# Tuning a nanobody against a bacterial nucleotidyltransferase

The target, a nucleotidyltransferase from candidate phyla bacteria: MISKQKLEKIKKICHKEPIEYLGLFGSMARNEQTKGSDVDLLIRYKGAFRLSISDHIKIEEQFKSALNRDVDLVTEKSVNERLKPYIYKDLVTIYGKR

The starting nanobody: EVQLVESGGGLVQAGGSLRLSCAASGFTFSKYITTWYRQAPGKEREWVAAIFASGSTYYADSVKGRFTISRDNSKNTVYLQMNSLKPEDTAVYYCNVQNTYNSPLEADYWGQGTQVTVSS

The predicted pose of the binder on its target:
Amino acid sequence: MISKQKLEKIKKICHKEPIEYLGLFGSMARNEQTKGSDVDLLIRYKGAFRLSISDHIKIEEQFKSALNRDVDLVTEKSVNERLKPYIYKDLVTIYGKR
Amino acid sequence: EVQLVESGGGLVQAGGSLRLSCAASGFTFSKYITTWYRQAPGKEREWVAAIFASGSTYYADSVKGRFTISRDNSKNTVYLQMNSLKPEDTAVYYCNVQNTYNSPLEADYWGQGTQVTVSS
Repeated sequence: MISKQKLEKIKKICHKEPIEYLGLFGSMARNEQTKGSDVDLLIRYKGAFRLSISDHIKIEEQFKSALNRDVDLVTEKSVNERLKPYIYKDLVTIYGKR
Repeated sequence: EVQLVESGGGLVQAGGSLRLSCAASGFTFSKYITTWYRQAPGKEREWVAAIFASGSTYYADSVKGRFTISRDNSKNTVYLQMNSLKPEDTAVYYCNVQNTYNSPLEADYWGQGTQVTVSS
């Protein structure tokens, strides 16, 4: 699980960036991570039509730096609609409301 | 050029096992969401299992506990191990690759499919 100090860094990034929601999913949310596993983060942006791919990558890099681990930053809308409920089952909210 | 080639399908008796492979060229799986789908005659294509760039996996309820998706980055191949096969698993199985961030126009690549037939 992510340390309290690292969670505070993540939340500060979320306050500064146009982020509506951030949650943890995947192996780490299920306590199935291995050493060196990437952190899977599900993100929903405020006014998503204004963000570029390069903006998304910069935000991913900020999370990677704050966590000192590789990050898989996945937008909510990129996930197949039928797959979403399975992600939501284990989703752990870091920032915002679902 | 991105190409996905599925293999490993065939005819098997109920209770048996098959391992499907999806070999990629033109990209590496470690940057994408890879999903196995299946389509039975007269039915809509449905997702079966997914593996994220991180290696995290998800399964449809109908296959959880019986199927395992995995990735071998050294071979640039994603697998679907199918155990305890049932006649209702009979379908053409497709490998699909997509990006981890939005755009309906990005990297929605499909293989040609491999037939799996499970006899009772």

Numbering runs sequentially along each chain, without an antibody scheme. The site includes a greasy patch formed by the target's F25, V74, L83, Y86 and I87, with the acidic D38, D40 and D72 nearby. The nanobody's CDR2 loop and framework cover this region, while CDR3 follows the target strand carrying T75 and reaches the helix bearing I53 and H56.

All the structures and binding outcomes here come from computation, and none has been measured. Every swap is in the nanobody, and each mutant is compared with its parent, the best design up to that point.

Mutant 1. What does Y59->W/Y101->Q do? In CDR2, Y59 only grazes the target's Y86, while Y101 in CDR3 rests on the target's I53 and H56. Result: a large predicted loss. W59 stays peripheral, and Q101 keeps H56 but loses I53. Glutamine probably covers this helix less well than a ring, though the tryptophan may also contribute.

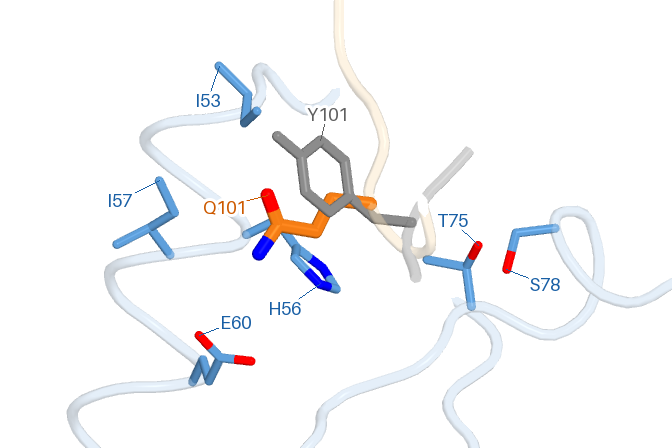
Y101->Q beside the target's I53, H56 and T75, with the old side chain gray, the new one orange and target residues blue. In every panel, a dashed line is a polar contact in that particular model; some don't hold up in repeat predictions, and the text doesn't count them.

Mutant 2. How does A53->S/Y58->K fare in CDR2? A53 skims the target's D38 and D72. Y58 lies against the target's F25, G26, L83, Y86 and I87, and hydrogen bonds to R30 and the G26 backbone. Result: the pair is predicted to impair binding severely. No reliable bound arrangement emerges. A flexible, charged lysine seems ill suited to a greasy patch beside an arginine.

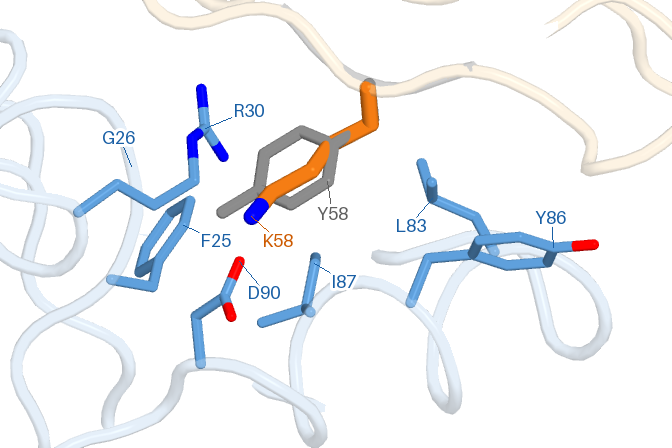
Y58->K laid onto the parent's pose, near the target's F25, R30, L83, Y86 and I87.

Mutant 3. What about F52->Q/S56->A, also in CDR2? F52 nestles among the target's F25, V74, L83 and I87. S56 touches the target's G26 and hydrogen bonds to D40 and the S27 backbone. Result: this mutant is predicted to bind far worse. Its placement is uncertain, but putting a polar amide among hydrophobic residues while removing a bonding hydroxyl is plausibly costly.

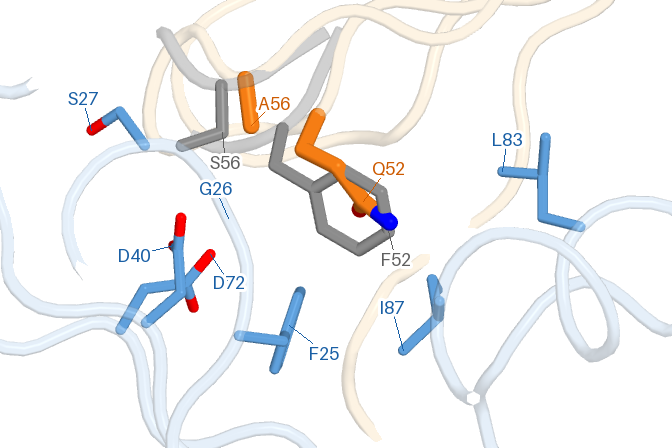
F52->Q/S56->A with the target's F25, G26, S27, D40, L83 and I87.

Mutant 4. What happens with F52->L/Y58->V? Both original rings press on the target's F25, L83 and I87, and both replacements are smaller but hydrophobic. Result: a steep predicted loss. The model cannot place the nanobody with confidence, which suggests that greasiness alone is insufficient and that size or flatness matters.

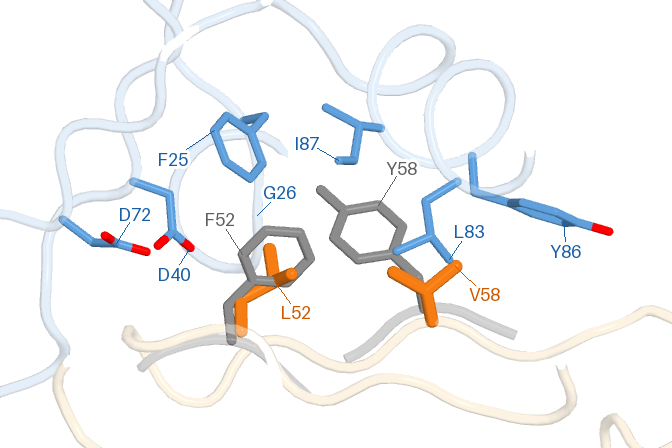
F52->L/Y58->V with the target's F25, L83, Y86 and I87.

Mutant 5. And F52->M/Y58->A? The same two rings on the target's greasy patch become a flexible chain and a methyl group. Result: the combination is predicted to be very harmful. Again there is no dependable pose. Methionine can adapt to a pocket, but probably cannot make up for so much missing surface.

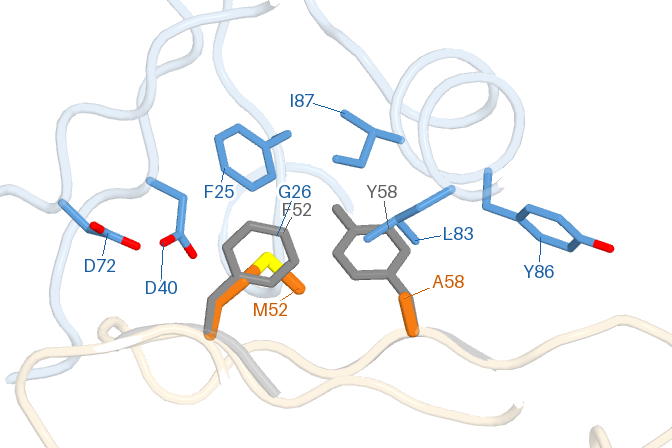
F52->M/Y58->A laid onto the parent's pose, by the target's F25, L83, Y86 and I87.

Mutant 6. Where does F52->I/S54->Y lead? F52 occupies the target's hydrophobic patch, and neighboring S54 touches the target's D38 and hydrogen bonds to D40. Result: binding is predicted to be much worse. With no trustworthy complex to inspect, the cause could be a poor fit for branched isoleucine, crowding by tyrosine at the acidic edge, or both.

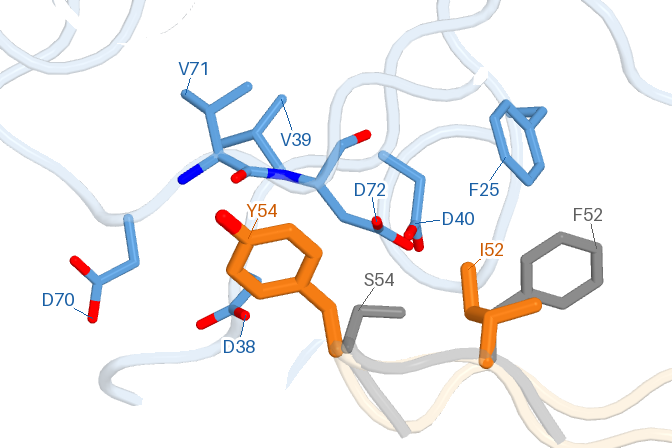
F52->I/S54->Y laid onto the parent's pose, near the target's F25, D38, D40 and D72.

Mutant 7. What comes of Y58->H/Y59->F, which keeps both positions aromatic? Y58 spans the target's surface from G26 to I87, whereas Y59 hardly meets Y86. Result: a large predicted loss. H58 retains only the target's L83, and F59 remains marginal. The nanobody's S56 also loses the target's G26, and T57 its bond to R30. Histidine is likely too small and polar for this spot.

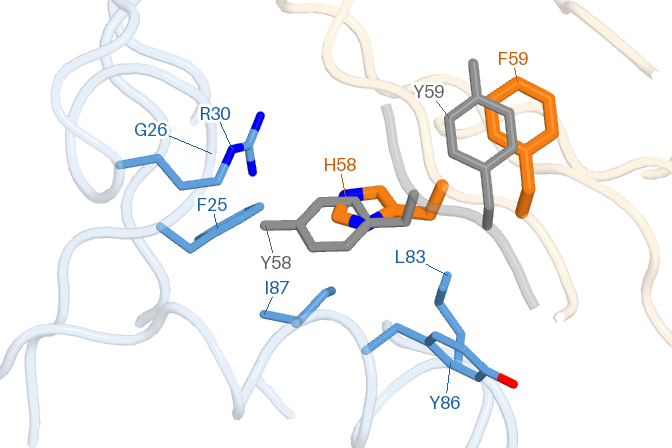
Y58->H/Y59->F with the target's F25, G26, R30, L83 and Y86.

Mutant 8. How does the interface respond to F52->Y/A53->P? F52 contacts the target's F25, V74, L83 and I87, and A53 lightly brushes D38 and D72. Result: the swaps are predicted to impair binding. Y52 keeps the same partners and P53 leans on the target's D72, but the nanobody's Y58 loses its bond to R30. A buried hydroxyl or a proline-stiffened loop could be responsible.

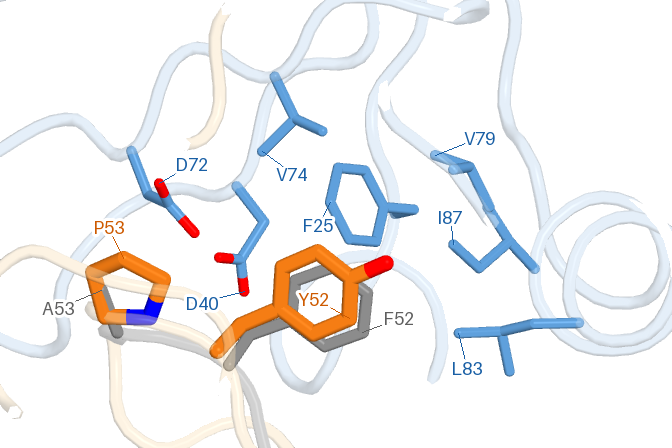
F52->Y/A53->P with the target's F25, D72, V74, L83 and I87.

Mutant 9. What is the effect of S56->T/N102->G? S56 bonds to the target's D40 and S27, and N102 in CDR3 makes a backbone hydrogen bond to the target's T75. Result: a predicted gain, and this mutant becomes the parent. T56 keeps the target's G26 and D40 but drops S27, while G102 only skims T75, K77 and S78. The nanobody also loses its bonds to R30 and the packing of W47 on R82. The contacts do not explain the gain.

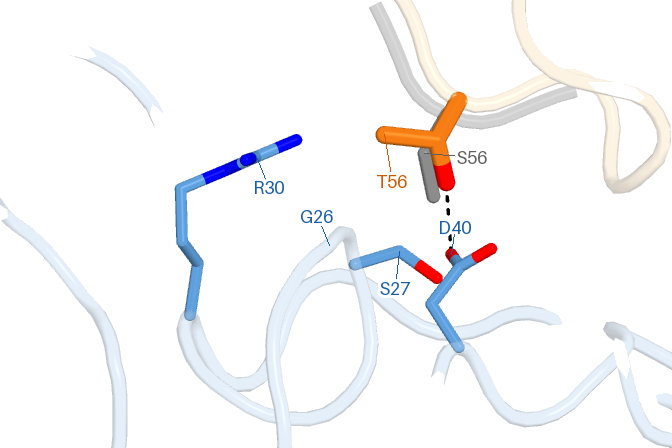
S56->T beside the target's G26, S27, R30 and D40.

Mutant 10. What does T56->L/Y59->D change? T56 touches the target's G26 and bonds to D40, and Y59 sits at the fringe by Y86. Result: the pair is predicted to be harmless, but offers no advance, so the parent stays. L56 gives up D40 and picks up the target's F25, which the nanobody's Y58 loses. D59 remains marginal. New packing may offset the missing bond.

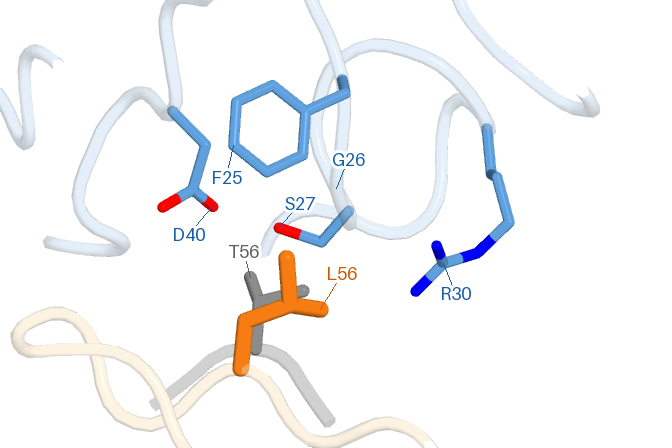
T56->L beside the target's F25, G26 and D40.

Mutant 11. How about A53->G/Y101->F? A53 is barely in reach of the target's D38 and D72, and Y101 lies on the target's I53 and H56. Result: this mutant is predicted to bind better, and both swaps are carried forward. G53 makes a backbone hydrogen bond to the target's D72. F101 adds the target's Y45, L51 and S52, plus a backbone bond to T75, and the nanobody's T100 now bonds to H56. Trimming both side chains may let the loops settle closer, though their shares cannot be separated.

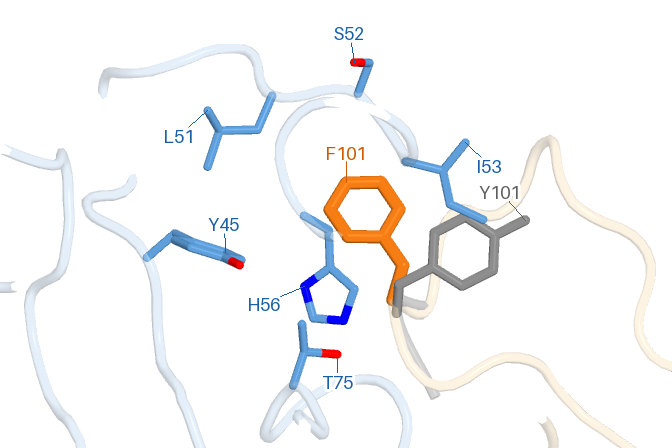
Y101->F among the target's Y45, L51, S52, I53, H56 and T75.

Mutant 12. What follows from I33->T/Y58->I? I33 in CDR1 rests on the target's S78, and Y58 covers the target's F25, L83, Y86 and I87. Result: a heavy predicted loss. No convincing pose is found. As with valine and alanine, an aliphatic residue at 58 probably cannot match the ring's coverage, although T33 may share the blame.

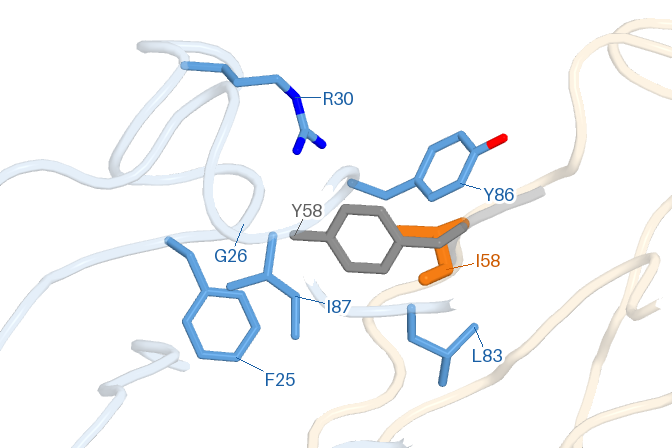
Y58->I with the target's F25, L83, Y86 and I87.

Mutant 13. What does F52->L/E106->R bring? F52 sits against the target's F25, V74, L83 and I87, while E106 in CDR3 just brushes the target's I53. Result: the pair is predicted to impair binding greatly. L52 holds only F25, and R106 has no lasting partner. The nanobody's T56, Y58 and D61 lose contacts too, suggesting that an underfilled patch loosens the surrounding interface.

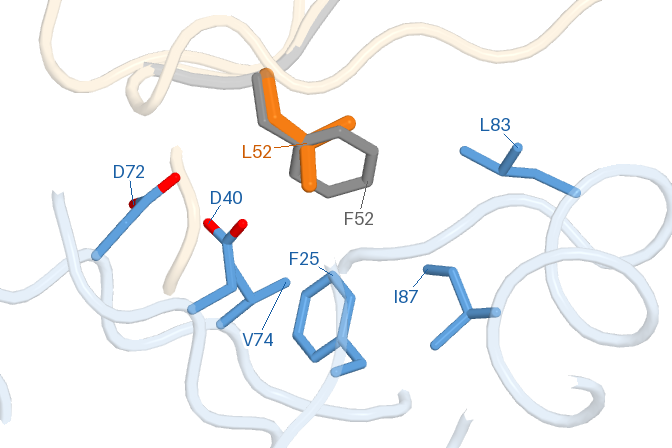
F52->L with the target's F25, V74, L83 and I87.

Mutant 14. And larger rings, with F52->W/E106->F? F52 is again the residue on the target's greasy patch, and E106 the one at the edge of the target's I53. Result: this mutant is predicted to bind much worse. W52 keeps the target's F25, V74 and I87 but trades L83 for V79. F106 packs against I53, while the nanobody's T100 loses its bond to H56. Either bulky ring may push its neighbors out of position.

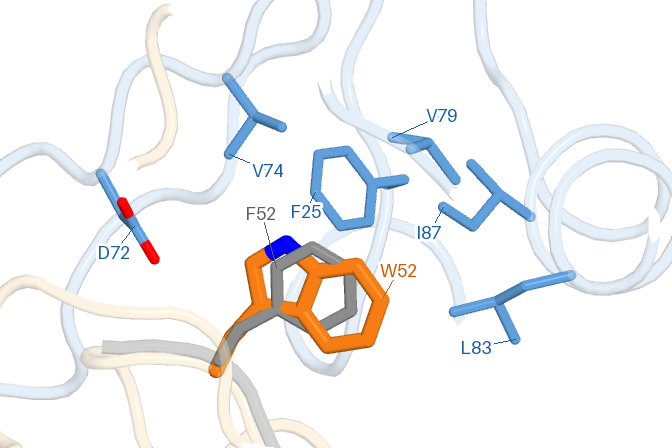
F52->W among the target's F25, V74, V79, L83 and I87.

Mutant 15. What happens with Y32->K/N99->G? Y32 in CDR1 has no stable contact with the target, and N99 in CDR3 only grazes its S78. Result: the pair is predicted to be helpful, and joins the parent. Neither new residue gains a partner, but the nanobody's K31 now lies against the target's E60 and hydrogen bonds to the V71 backbone. The effect appears indirect, perhaps through a shift in loop shape.

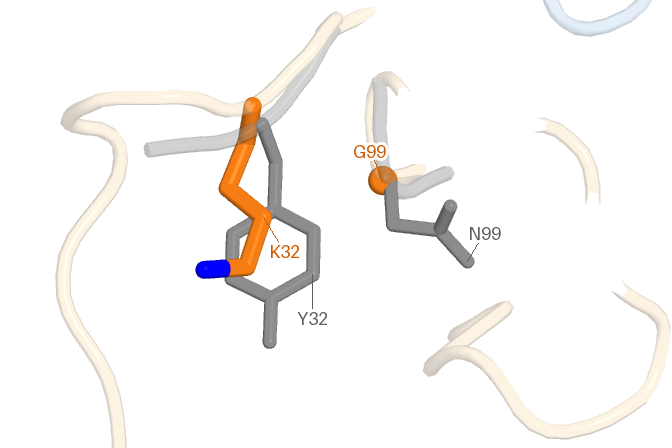
Y32->K/N99->G, with no target residue near enough to be drawn.

Mutant 16. How does G53->L/G99->R fare? G53 bonds through its backbone to the target's D72, and G99 sits loosely by S78. Result: a large predicted loss. L53 packs on D72 without that bond, and R99 stays peripheral. The nanobody's A50, Y58 and F101 gain contacts, but K31 loses its bond to the target's V71 and D61 its bonds to Y86. The loops may need glycine's small size or flexibility at one or both positions.

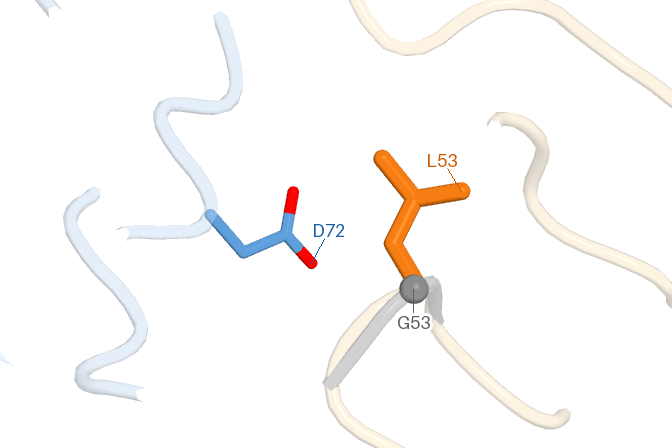
G53->L beside the target's D72.

The best design is mutant 15, which is predicted to bind far better than the start and has a confidently modelled interface. It carries Y32->K/A53->G/S56->T/N99->G/Y101->F/N102->G.

Its sequence: EVQLVESGGGLVQAGGSLRLSCAASGFTFSKKITTWYRQAPGKEREWVAAIFGSGTTYYADSVKGRFTISRDNSKNTVYLQMNSLKPEDTAVYYCNVQGTFGSPLEADYWGQGTQVTVSS

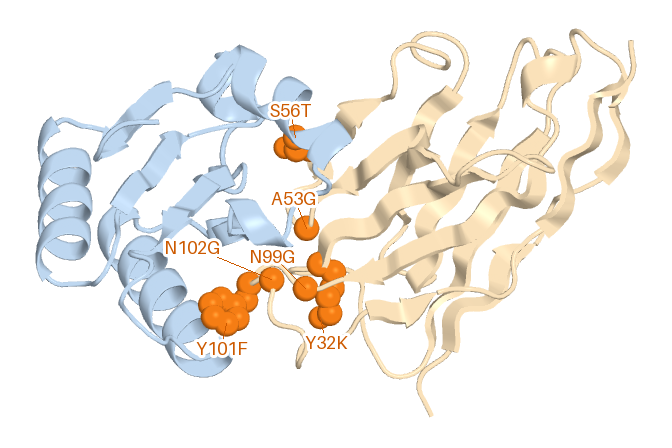
The whole final complex, with the target pale blue, the nanobody pale orange and side chains that differ from the start as orange spheres.

So what does this target want? Above all, the predictions favor the nanobody's F52 and Y58 on the hydrophobic patch around the target's F25, L83 and I87. Every mutant replacing either is predicted to bind worse, although each also carries a second swap. The nanobody's W47 and D61 flank this core at the target's Y86, and Y37 bonds to the target's N80.

In CDR3, the predictions favor phenylalanine at 101 against the target's Y45, L51, I53 and H56, with T100 pairing backbone to backbone with the target's T75. At the acidic edge, they favor the compact G53, S54 and T56 bonding to the target's D72 and D40, and K31 forming salt bridges with the target's E60 and D70. Glycines at nanobody positions 53, 99 and 102 each arrive in a predicted gain, while 56 and 59 appear to allow some variety.

The swaps to avoid, on these predictions, are smaller, more polar or oversized residues at nanobody position 52, smaller or charged ones at 58, glutamine at 101, and added bulk where the loops approach the target's acidic edge.